Design review: a two-stranded, one-helix minibinder against a phosphoribosyl transferase domain protein

The target is a phosphoribosyl transferase domain protein from Pseudomonadota; the sequence used may be one domain of a longer chain. Enzymes of this family typically handle a phosphoribosyl group taken from an activated sugar phosphate. Structures and outcomes here are all computed; nothing has been measured.

Target sequence: MKVYADLINQQHYQKVCIFDPHSDVVVALVDNVQVVKNHQFVRDVVNDLRSDFILVSPDAGSNKKIFELSGQLDGLPVIRADKIRDVRNGAIIGTEIYCDDLSGKTAVIVDDICAGGRTFIELAKKLKTKNCKEIILLVSHYEGTADEKKLMESGIDAIYTTDSLPGFVASEFLNVKNIWQFMPAQGEK

The site has three parts. The target's first helix offers a greasy face made of Val3, Tyr4, Leu7 and Ile8, with Gln11 at its end. The strand from Tyr13 to Ile18 has an exposed edge that a binder strand can pair with. The C-terminal stretch brings Ile179, Trp180 and Met183, then a polar tail from Gln186 to Lys189. A loop around Leu165 lies nearby.

The binder is a 64-residue minibinder. Its first strand runs along the target's strand through Met11 and Phe13, its second strand carries Val24, Phe26 and Ile28, and its helix sets Ile47, Phe50, Ala51 and Leu54 against the target's helix. Each mutant below is compared with the parent, the best design up to that point.

Starting binder sequence: QYYNGPQLPVMGFKPGPDGREKAVEFSIPVDVEDNPDLTDEERAAAIREFAEALIAATEEALAQ

Predicted starting complex, target first:
Amino acid sequence: MKVYADLINQQHYQKVCIFDPHSDVVVALVDNVQVVKNHQFVRDVVNDLRSDFILVSPDAGSNKKIFELSGQLDGLPVIRADKIRDVRNGAIIGTEIYCDDLSGKTAVIVDDICAGGRTFIELAKKLKTKNCKEIILLVSHYEGTADEKKLMESGIDAIYTTDSLPGFVASEFLNVKNIWQFMPAQGEK
Amino acid sequence: QYYNGPQLPVMGFKPGPDGREKAVEFSIPVDVEDNPDLTDEERAAAIREFAEALIAATEEALAQ
Repeated sequence: MKVYADLINQQHYQKVCIFDPHSDVVVALVDNVQVVKNHQFVRDVVNDLRSDFILVSPDAGSNKKIFELSGQLDGLPVIRADKIRDVRNGAIIGTEIYCDDLSGKTAVIVDDICAGGRTFIELAKKLKTKNCKEIILLVSHYEGTADEKKLMESGIDAIYTTDSLPGFVASEFLNVKNIWQFMPAQGEK
Repeated sequence: QYYNGPQLPVMGFKPGPDGREKAVEFSIPVDVEDNPDLTDEERAAAIREFAEALIAATEEALAQ
């Protein structure tokens, strides 16, 4: 990673913008990095929702980012989910959601990346037991390797992502936004 | 992870010859250096390919 960062730094950019990066290593090594948070992307997606919605943090590692997001969206309510692990070997044995009922609400799962999607399938099945009206998966990056039929069958009604990664095609289920809409250079300071 | 695997899109900003700020779009290959499936020659080729693409993208943006 240091070699790539050194090559970038030799260009002497005054600012380097990275959209919702999954890894901290590039951010630490590249000079003048400005992380572009997913807040505008999430706002763009949720502004079109006509029902009450609640943000879902998929695990403890997402909590800090989603609390910051909630603050930017005027303190929208957030529910947390945690993976239940066998303490003897660390294996995941389930998912727990910390709420009683989601009747009439759209659950908006927010994360930085969707790879195989197994975590979201399990989470969506659990959300359905809470009577939510709709489930939306909102990820900054989509690898295109997930089994979308299984995602739909789990109760996910739509996915929203950006075109940051190659290897997938937009559909009625998979909604793709142009990543450059959320970057400062598109007429924004 | 991959030689042609996941990329991280990035936008760099610097003044061009006219003094105006130019935006340079490029992508950083992720997980190339730590990918056990790549040979040392493949890692070197990935670095060279990135350096060439970075220079070309920068020159193209500054020429505007």

The first mutant carries F13E and E33D. Together they likely make a looser binder than the parent, so the parent stays. The binder's Phe13 packs on the target's Lys15 and Cys17 while its backbone pairs with Gln14 and Lys15. Glu13 keeps that pairing and gains a salt bridge to Lys15, but loses Cys17. Asp33 still hydrogen-bonds to the backbone of the target's Met1, without Glu33's packing on Met1 and Tyr4. Perhaps the new charge pair does not repay the lost hydrophobic contact, though the two mutations are not separated.

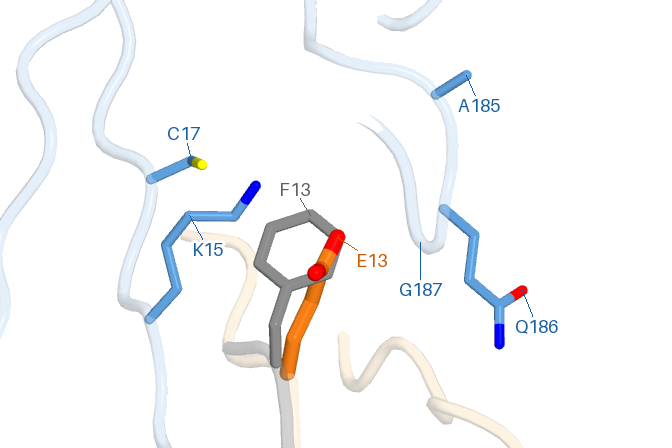
F13E in close-up, with the old side chain gray, the new one orange and the target's Lys15, Cys17 and Gln186 among the residues in blue. Here and below, any dashes link polar atoms that lie close in one sampled model; the text counts only contacts that most of the models share.

The next mutant combines F26I and P29Q. The predicted binding change is a decrease, and the parent is kept. On the binder's second strand, Phe26 packs on the target's Ile8 and Tyr13; Ile26 reaches only Tyr13. Gln29 stays on Tyr4, as Pro29 did. Glu33 picks up contacts with Lys2 and Val3, evidently without rescuing the design. The smaller, non-aromatic side chain at 26 may cover too little, but P29Q could share the blame.

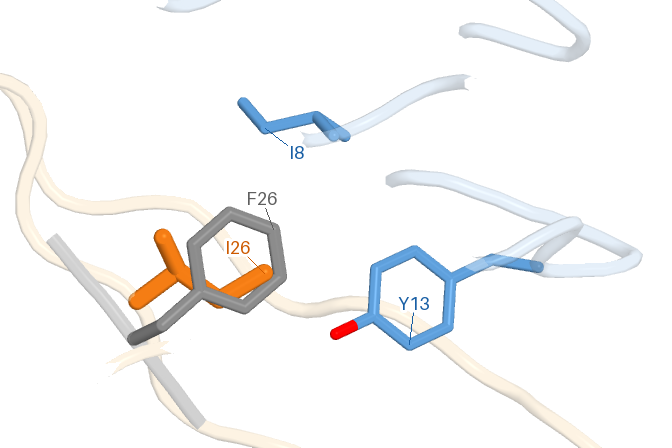
F26I beside the target's Ile8 and Tyr13.

Another mutant pairs E25R with E33D. The affinity of the binder for the target is predicted to stay where it was, and the parent does not change. Arg25 packs on the target's Trp180 just as Glu25 does, so the reversed charge seems to matter little there. Asp33 again keeps the hydrogen bond to Met1's backbone and gives up packing on Met1 and Tyr4. Elsewhere, the binder's Arg20 reaches Lys189 and Ala23 gains a backbone hydrogen bond to Gln186, while Leu54 leaves Tyr13.

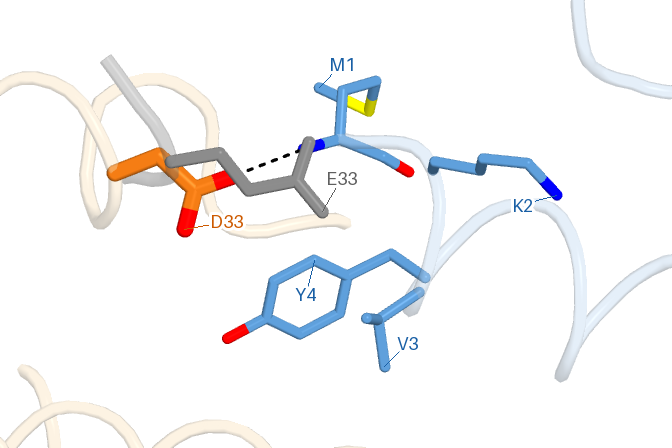
E33D near the target's Met1, Lys2, Val3 and Tyr4.

G12L is tested alone. The modelled association with the target seems to hold, and the mutation is not carried forward. Gly12, on the first strand, has almost no side-chain contact; Leu12 packs on the target's Tyr13 and Val16. The binder's Thr58 also gains Tyr13, but Phe26 loses both Ile8 and Tyr13, and Leu54 loses Tyr13. The likeliest reading is a trade of one hydrophobic contact for others.

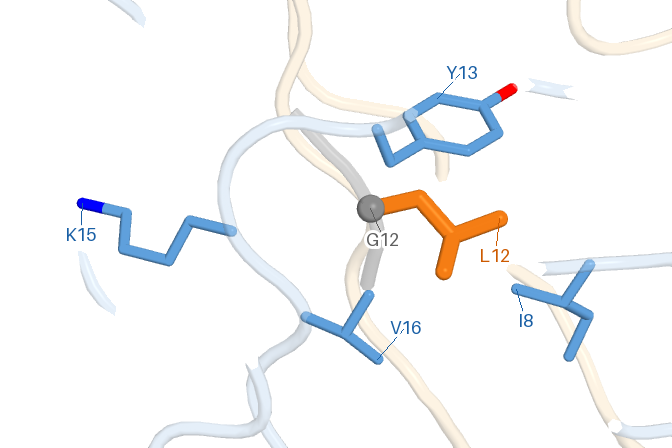
G12L against the target's Ile8, Tyr13, Lys15 and Val16.

The following mutant brings four mutations: M11Y, K22R, A46H and I55T. As a set they appear beneficial to binding, on prediction, and this mutant becomes the new parent. Tyr11 keeps Met11's backbone pairing with the target's Cys17 and its packing on Trp180 and Met183, and adds Ile179. Thr55, on the helix, gains a hydrogen bond to Gln11. Arg22 has no steady contact and His46 only grazes Tyr4. An aromatic ring suits this hydrophobic pocket, which may help, but no single mutation can be credited.

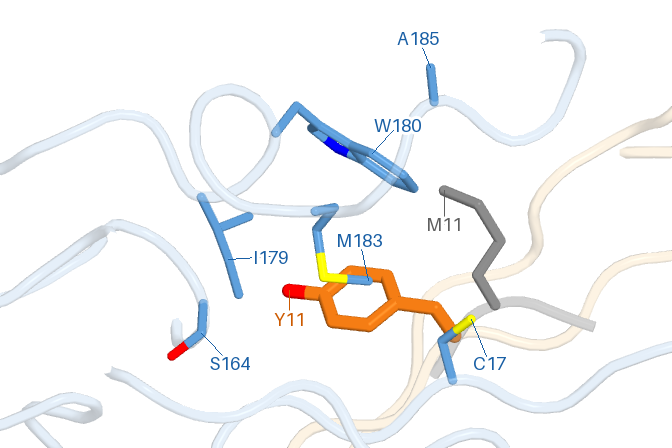
M11Y among the target's Cys17, Ile179, Trp180 and Met183.

Q7R and V10G come next. If they are introduced into the binder, binding is predicted to stay about the same; the parent stands. Arg7 settles on the target's Pro166, where Gln7 made only fleeting contacts. Gly10 gives up Val10's packing on Ile18. Tyr11 gains Cys17, while Phe26 loses Tyr13. The small gain and small loss may cancel, which would suggest that this end of the strand is weakly constrained.

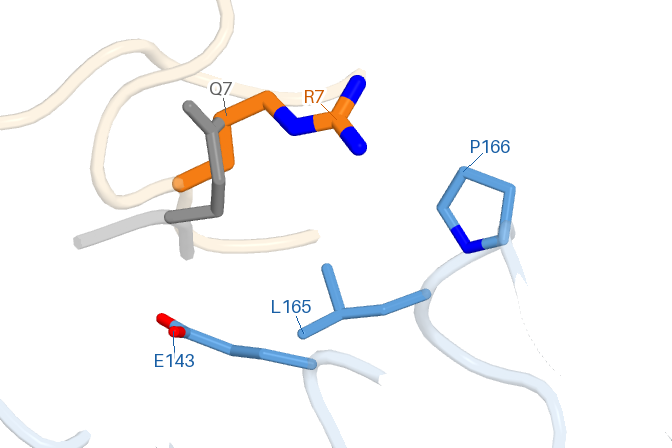
Q7R near the target's Glu143, Leu165 and Pro166.

F13P is a single mutation. It likely makes a much looser binder than the parent, and is dropped. In this parent, Phe13 packs on the target's Lys15, Cys17, Trp180 and Gln186 and pairs through its backbone with Gln14 and Lys15. Pro13 keeps only the pairing with Gln14 and the packing on Lys15. Proline is a poor fit for a paired strand and has no aromatic ring, so both losses probably count.

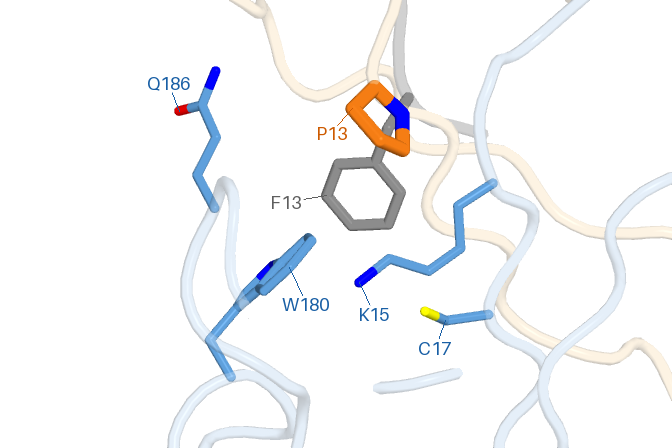
F13P with the target's Lys15, Cys17, Trp180 and Gln186.

A four-part mutant follows: Y11R, F13E, V32A and L54A. The predicted binding change is a large decrease, and the parent remains. Arg11 holds Trp180 and Met183 and hydrogen-bonds to the backbone of the target's Pro184, but loses Ile179. Glu13 gains a salt bridge to Lys15 and a hydrogen bond to Gly187's backbone, yet loses Cys17, Trp180 and Gln186. Ala32 still touches Tyr4, while Ala54 drops Leu54's packing on Ile8 and Gln11. The new polar contacts probably cannot replace so much hydrophobic surface, though the shares are unknown.

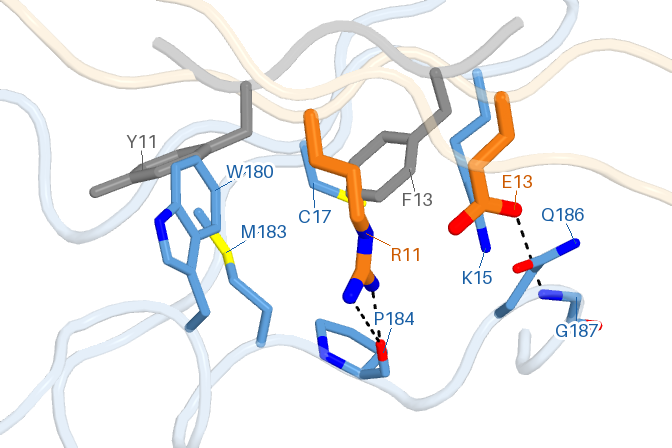
Y11R and F13E near the target's Lys15, Trp180, Pro184 and Gly187.

G5H, G12V, F26Y and P29M are made together. The binder's affinity for the target is predicted to fall steeply, so none is carried forward. In the parent, Phe26 packs on the target's Ile8 and Tyr13 and Pro29 on Tyr4, while Gly5 has no steady contact and Gly12 very little. The model does not settle on a reliable placement for this mutant, so there are no new contacts to compare and the cause stays open.

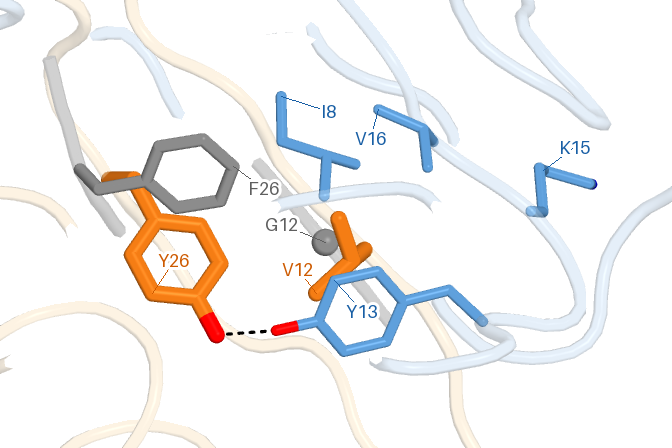
G12V and F26Y beside the target's Ile8, Tyr13, Lys15 and Val16.

V24W and F26M alter neighbouring parts of the second strand. In the model, association with the target seems to deteriorate badly, and the parent is kept. Trp24 stays on the target's Tyr13 and adds a hydrogen bond to it; Met26 keeps Tyr13 but loses Ile8. Tyr11, Phe13 and Leu54 each gain a contact. So modest a loss does not explain so large a drop.

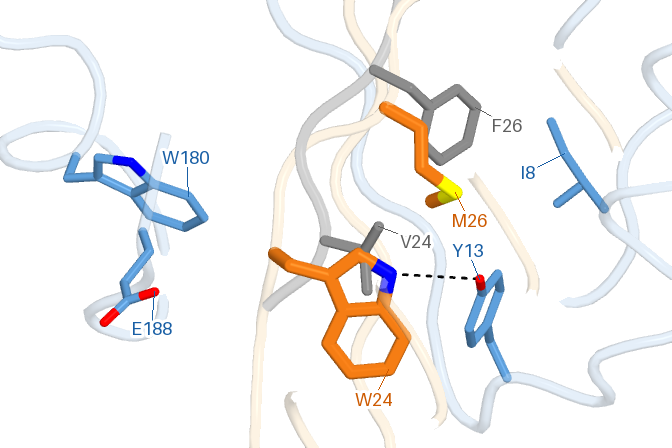
V24W and F26M with the target's Ile8, Tyr13, Trp180 and Glu188.

G12L returns, now on the parent that carries Tyr11. Here it appears beneficial to binding, by prediction, and it becomes part of the new parent. Leu12 again packs on the target's Tyr13 and Val16, and Thr58 again gains Tyr13. Tyr11 also picks up Cys17. Phe26 once more loses Ile8 and Tyr13, and Glu33 loses a hydrogen bond to Lys2's backbone. The added hydrophobic contact seems worth more in this background, though the contacts do not show clearly why.

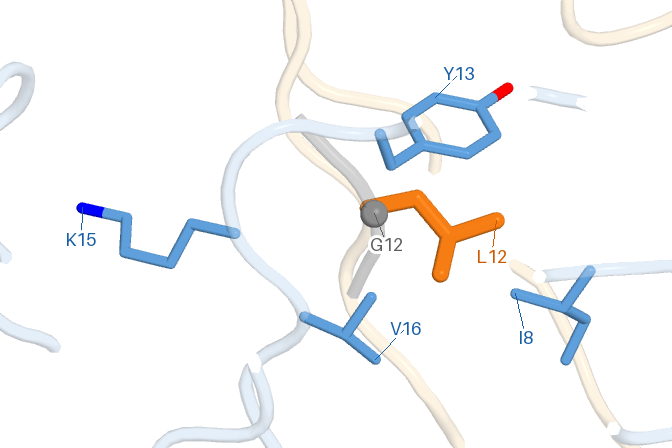
G12L in the Tyr11 background, with the target's Ile8, Tyr13, Lys15 and Val16.

E33V stands alone. If it is introduced, binding is predicted to stay about the same, and the parent is unchanged. Glu33 hydrogen-bonds to the backbone of the target's Met1 and packs on Met1 and Val3; Val33 loses the hydrogen bond and sits on Val3 and Tyr4 instead. His46 gains a hydrogen bond to Tyr4, while Val24, Val30 and Val32 each lose a contact. Hydrophobic packing may roughly offset the lost polar contact.

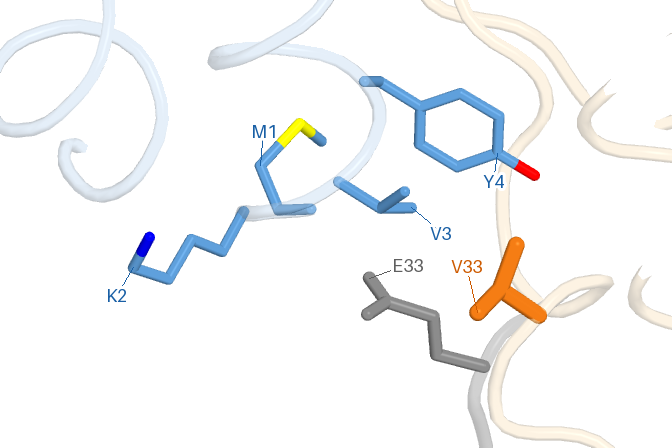
E33V at the target's Met1, Lys2, Val3 and Tyr4.

The next mutant holds A23F, I28V, V30Y and F50E. The set likely makes a much looser binder than the parent, and is set aside. Phe23 spreads over the target's Trp180, Gly187, Glu188 and Lys189, but Glu25 loses its contacts with Trp180. Val28 loses Ile8, and Tyr30 reaches His22 as well as Met1. On the helix, Glu50 keeps Tyr4 but gives up Phe50's packing on Leu7 and Ile8. A charge facing that greasy surface is a plausible cost, though not an isolated one.

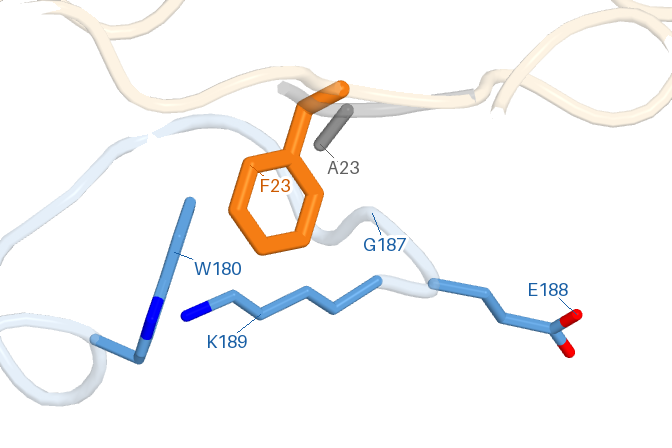
A23F over the target's Trp180, Gly187, Glu188 and Lys189.

E21S and V30T are made together. The predicted binding change is an increase, and this mutant becomes the parent. Glu21 barely meets the target's tail, whereas Ser21 forms backbone-to-backbone hydrogen bonds with Gly187 and Glu188. Thr30 loses Val30's packing on Met1. Gln7 gains Leu165, Ala23 gains Gln186, and Glu33 regains its hydrogen bond to Lys2's backbone. Removing a negative charge near Glu188 may help the strand settle there, but V30T is not separated from it.

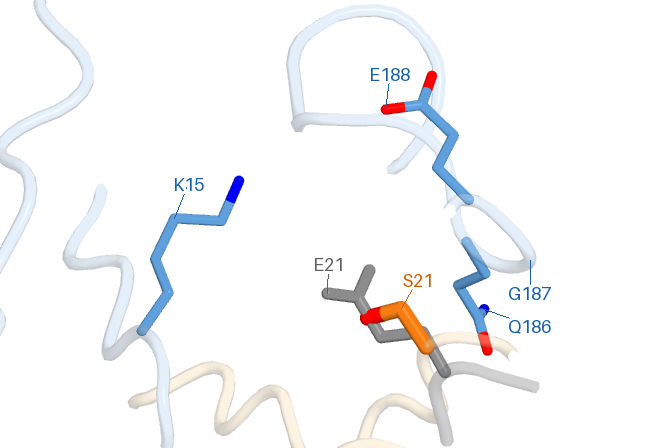
E21S along the target's Lys15, Gln186, Gly187 and Glu188.

I28T is a single mutation on the second strand. The binder's affinity is predicted to fall steeply, and the parent stays. Ile28 packs on the target's Met1, Tyr4 and Ile8; Thr28 only brushes Ile8. The whole pose shifts, with Tyr11 losing Ile179 and Phe13 losing Cys17. A smaller, more polar side chain probably fits this hydrophobic spot poorly.

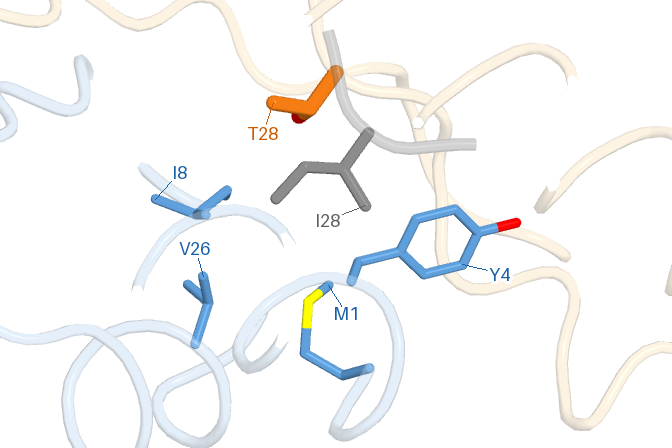
I28T near the target's Met1, Tyr4, Ile8 and Val26.

Y11P and A23R are combined. The modelled association seems to deteriorate badly, and neither is kept. Pro11 retains the backbone pairing with the target's Cys17 and the packing on Cys17, Trp180 and Met183, but loses Ile179. Arg23 adds hydrogen bonds to Pro184's backbone and, through its own backbone, to Gln186. Gln7 and Pro9 both lose Leu165. Losing Tyr11's aromatic ring may matter, but the contacts explain only part of the drop.

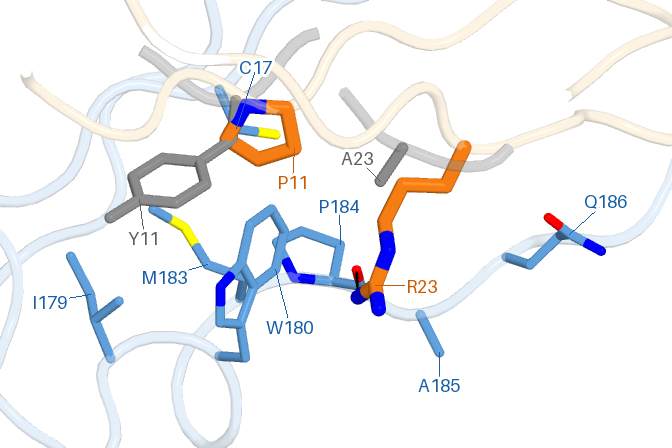
Y11P and A23R with the target's Ile179, Trp180, Met183, Pro184 and Gln186.

The best design overall is therefore the mutant that added E21S and V30T. It also carries M11Y, K22R, A46H, I55T and G12L, and is predicted to bind far better than the starting binder.

Final binder sequence: QYYNGPQLPVYLFKPGPDGRSRAVEFSIPTDVEDNPDLTDEERAAHIREFAEALTAATEEALAQ

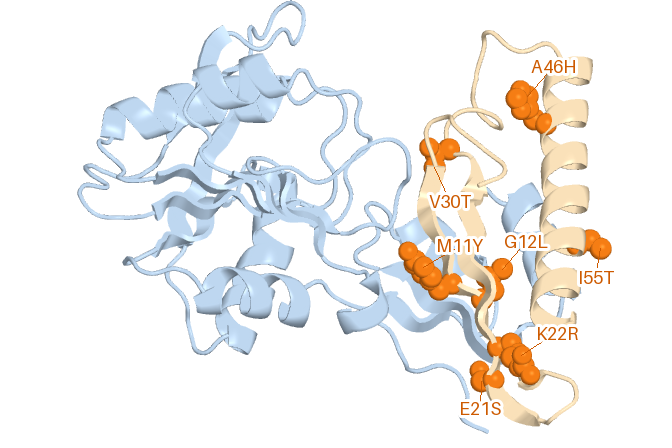
The whole final complex, with the target pale blue, the binder pale orange and the side chains that differ from the start shown as orange spheres.

What this target wants, as far as the predictions favor anything, is a hydrophobic core framed by strand pairing. Position 13 gives a clear lesson: keep phenylalanine. Proline alone is predicted to be very costly, and glutamate appears only in mutants that rank worse, despite its salt bridge to Lys15. Position 28 is as clear for threonine, which fails alone; isoleucine fills the space by Met1, Tyr4 and Ile8, and valine there is untested by itself.

Position 11 favors tyrosine against Ile179, Trp180 and Met183, with some doubt, since it arrived in company and arginine and proline failed in company. Leucine at 12 ranges from neutral to helpful depending on the background. Serine at 21 goes with a better prediction and pairing to the tail, but shares that result with V30T.

On the helix, large hydrophobic side chains at 50 and 54 look worth keeping over Leu7 and Ile8; glutamate and alanine there occur only in losing sets. Position 26 is less certain: every replacement sits in a losing combination, yet Leu12 improves the design even as Phe26 loses its contacts. Position 23 is probably best left small. Position 33 is forgiving, since valine is neutral alone and aspartate is neutral in one pairing. The main things to avoid are proline or charge in the middle of the first strand, and polar replacements where the binder meets the target's greasy helix.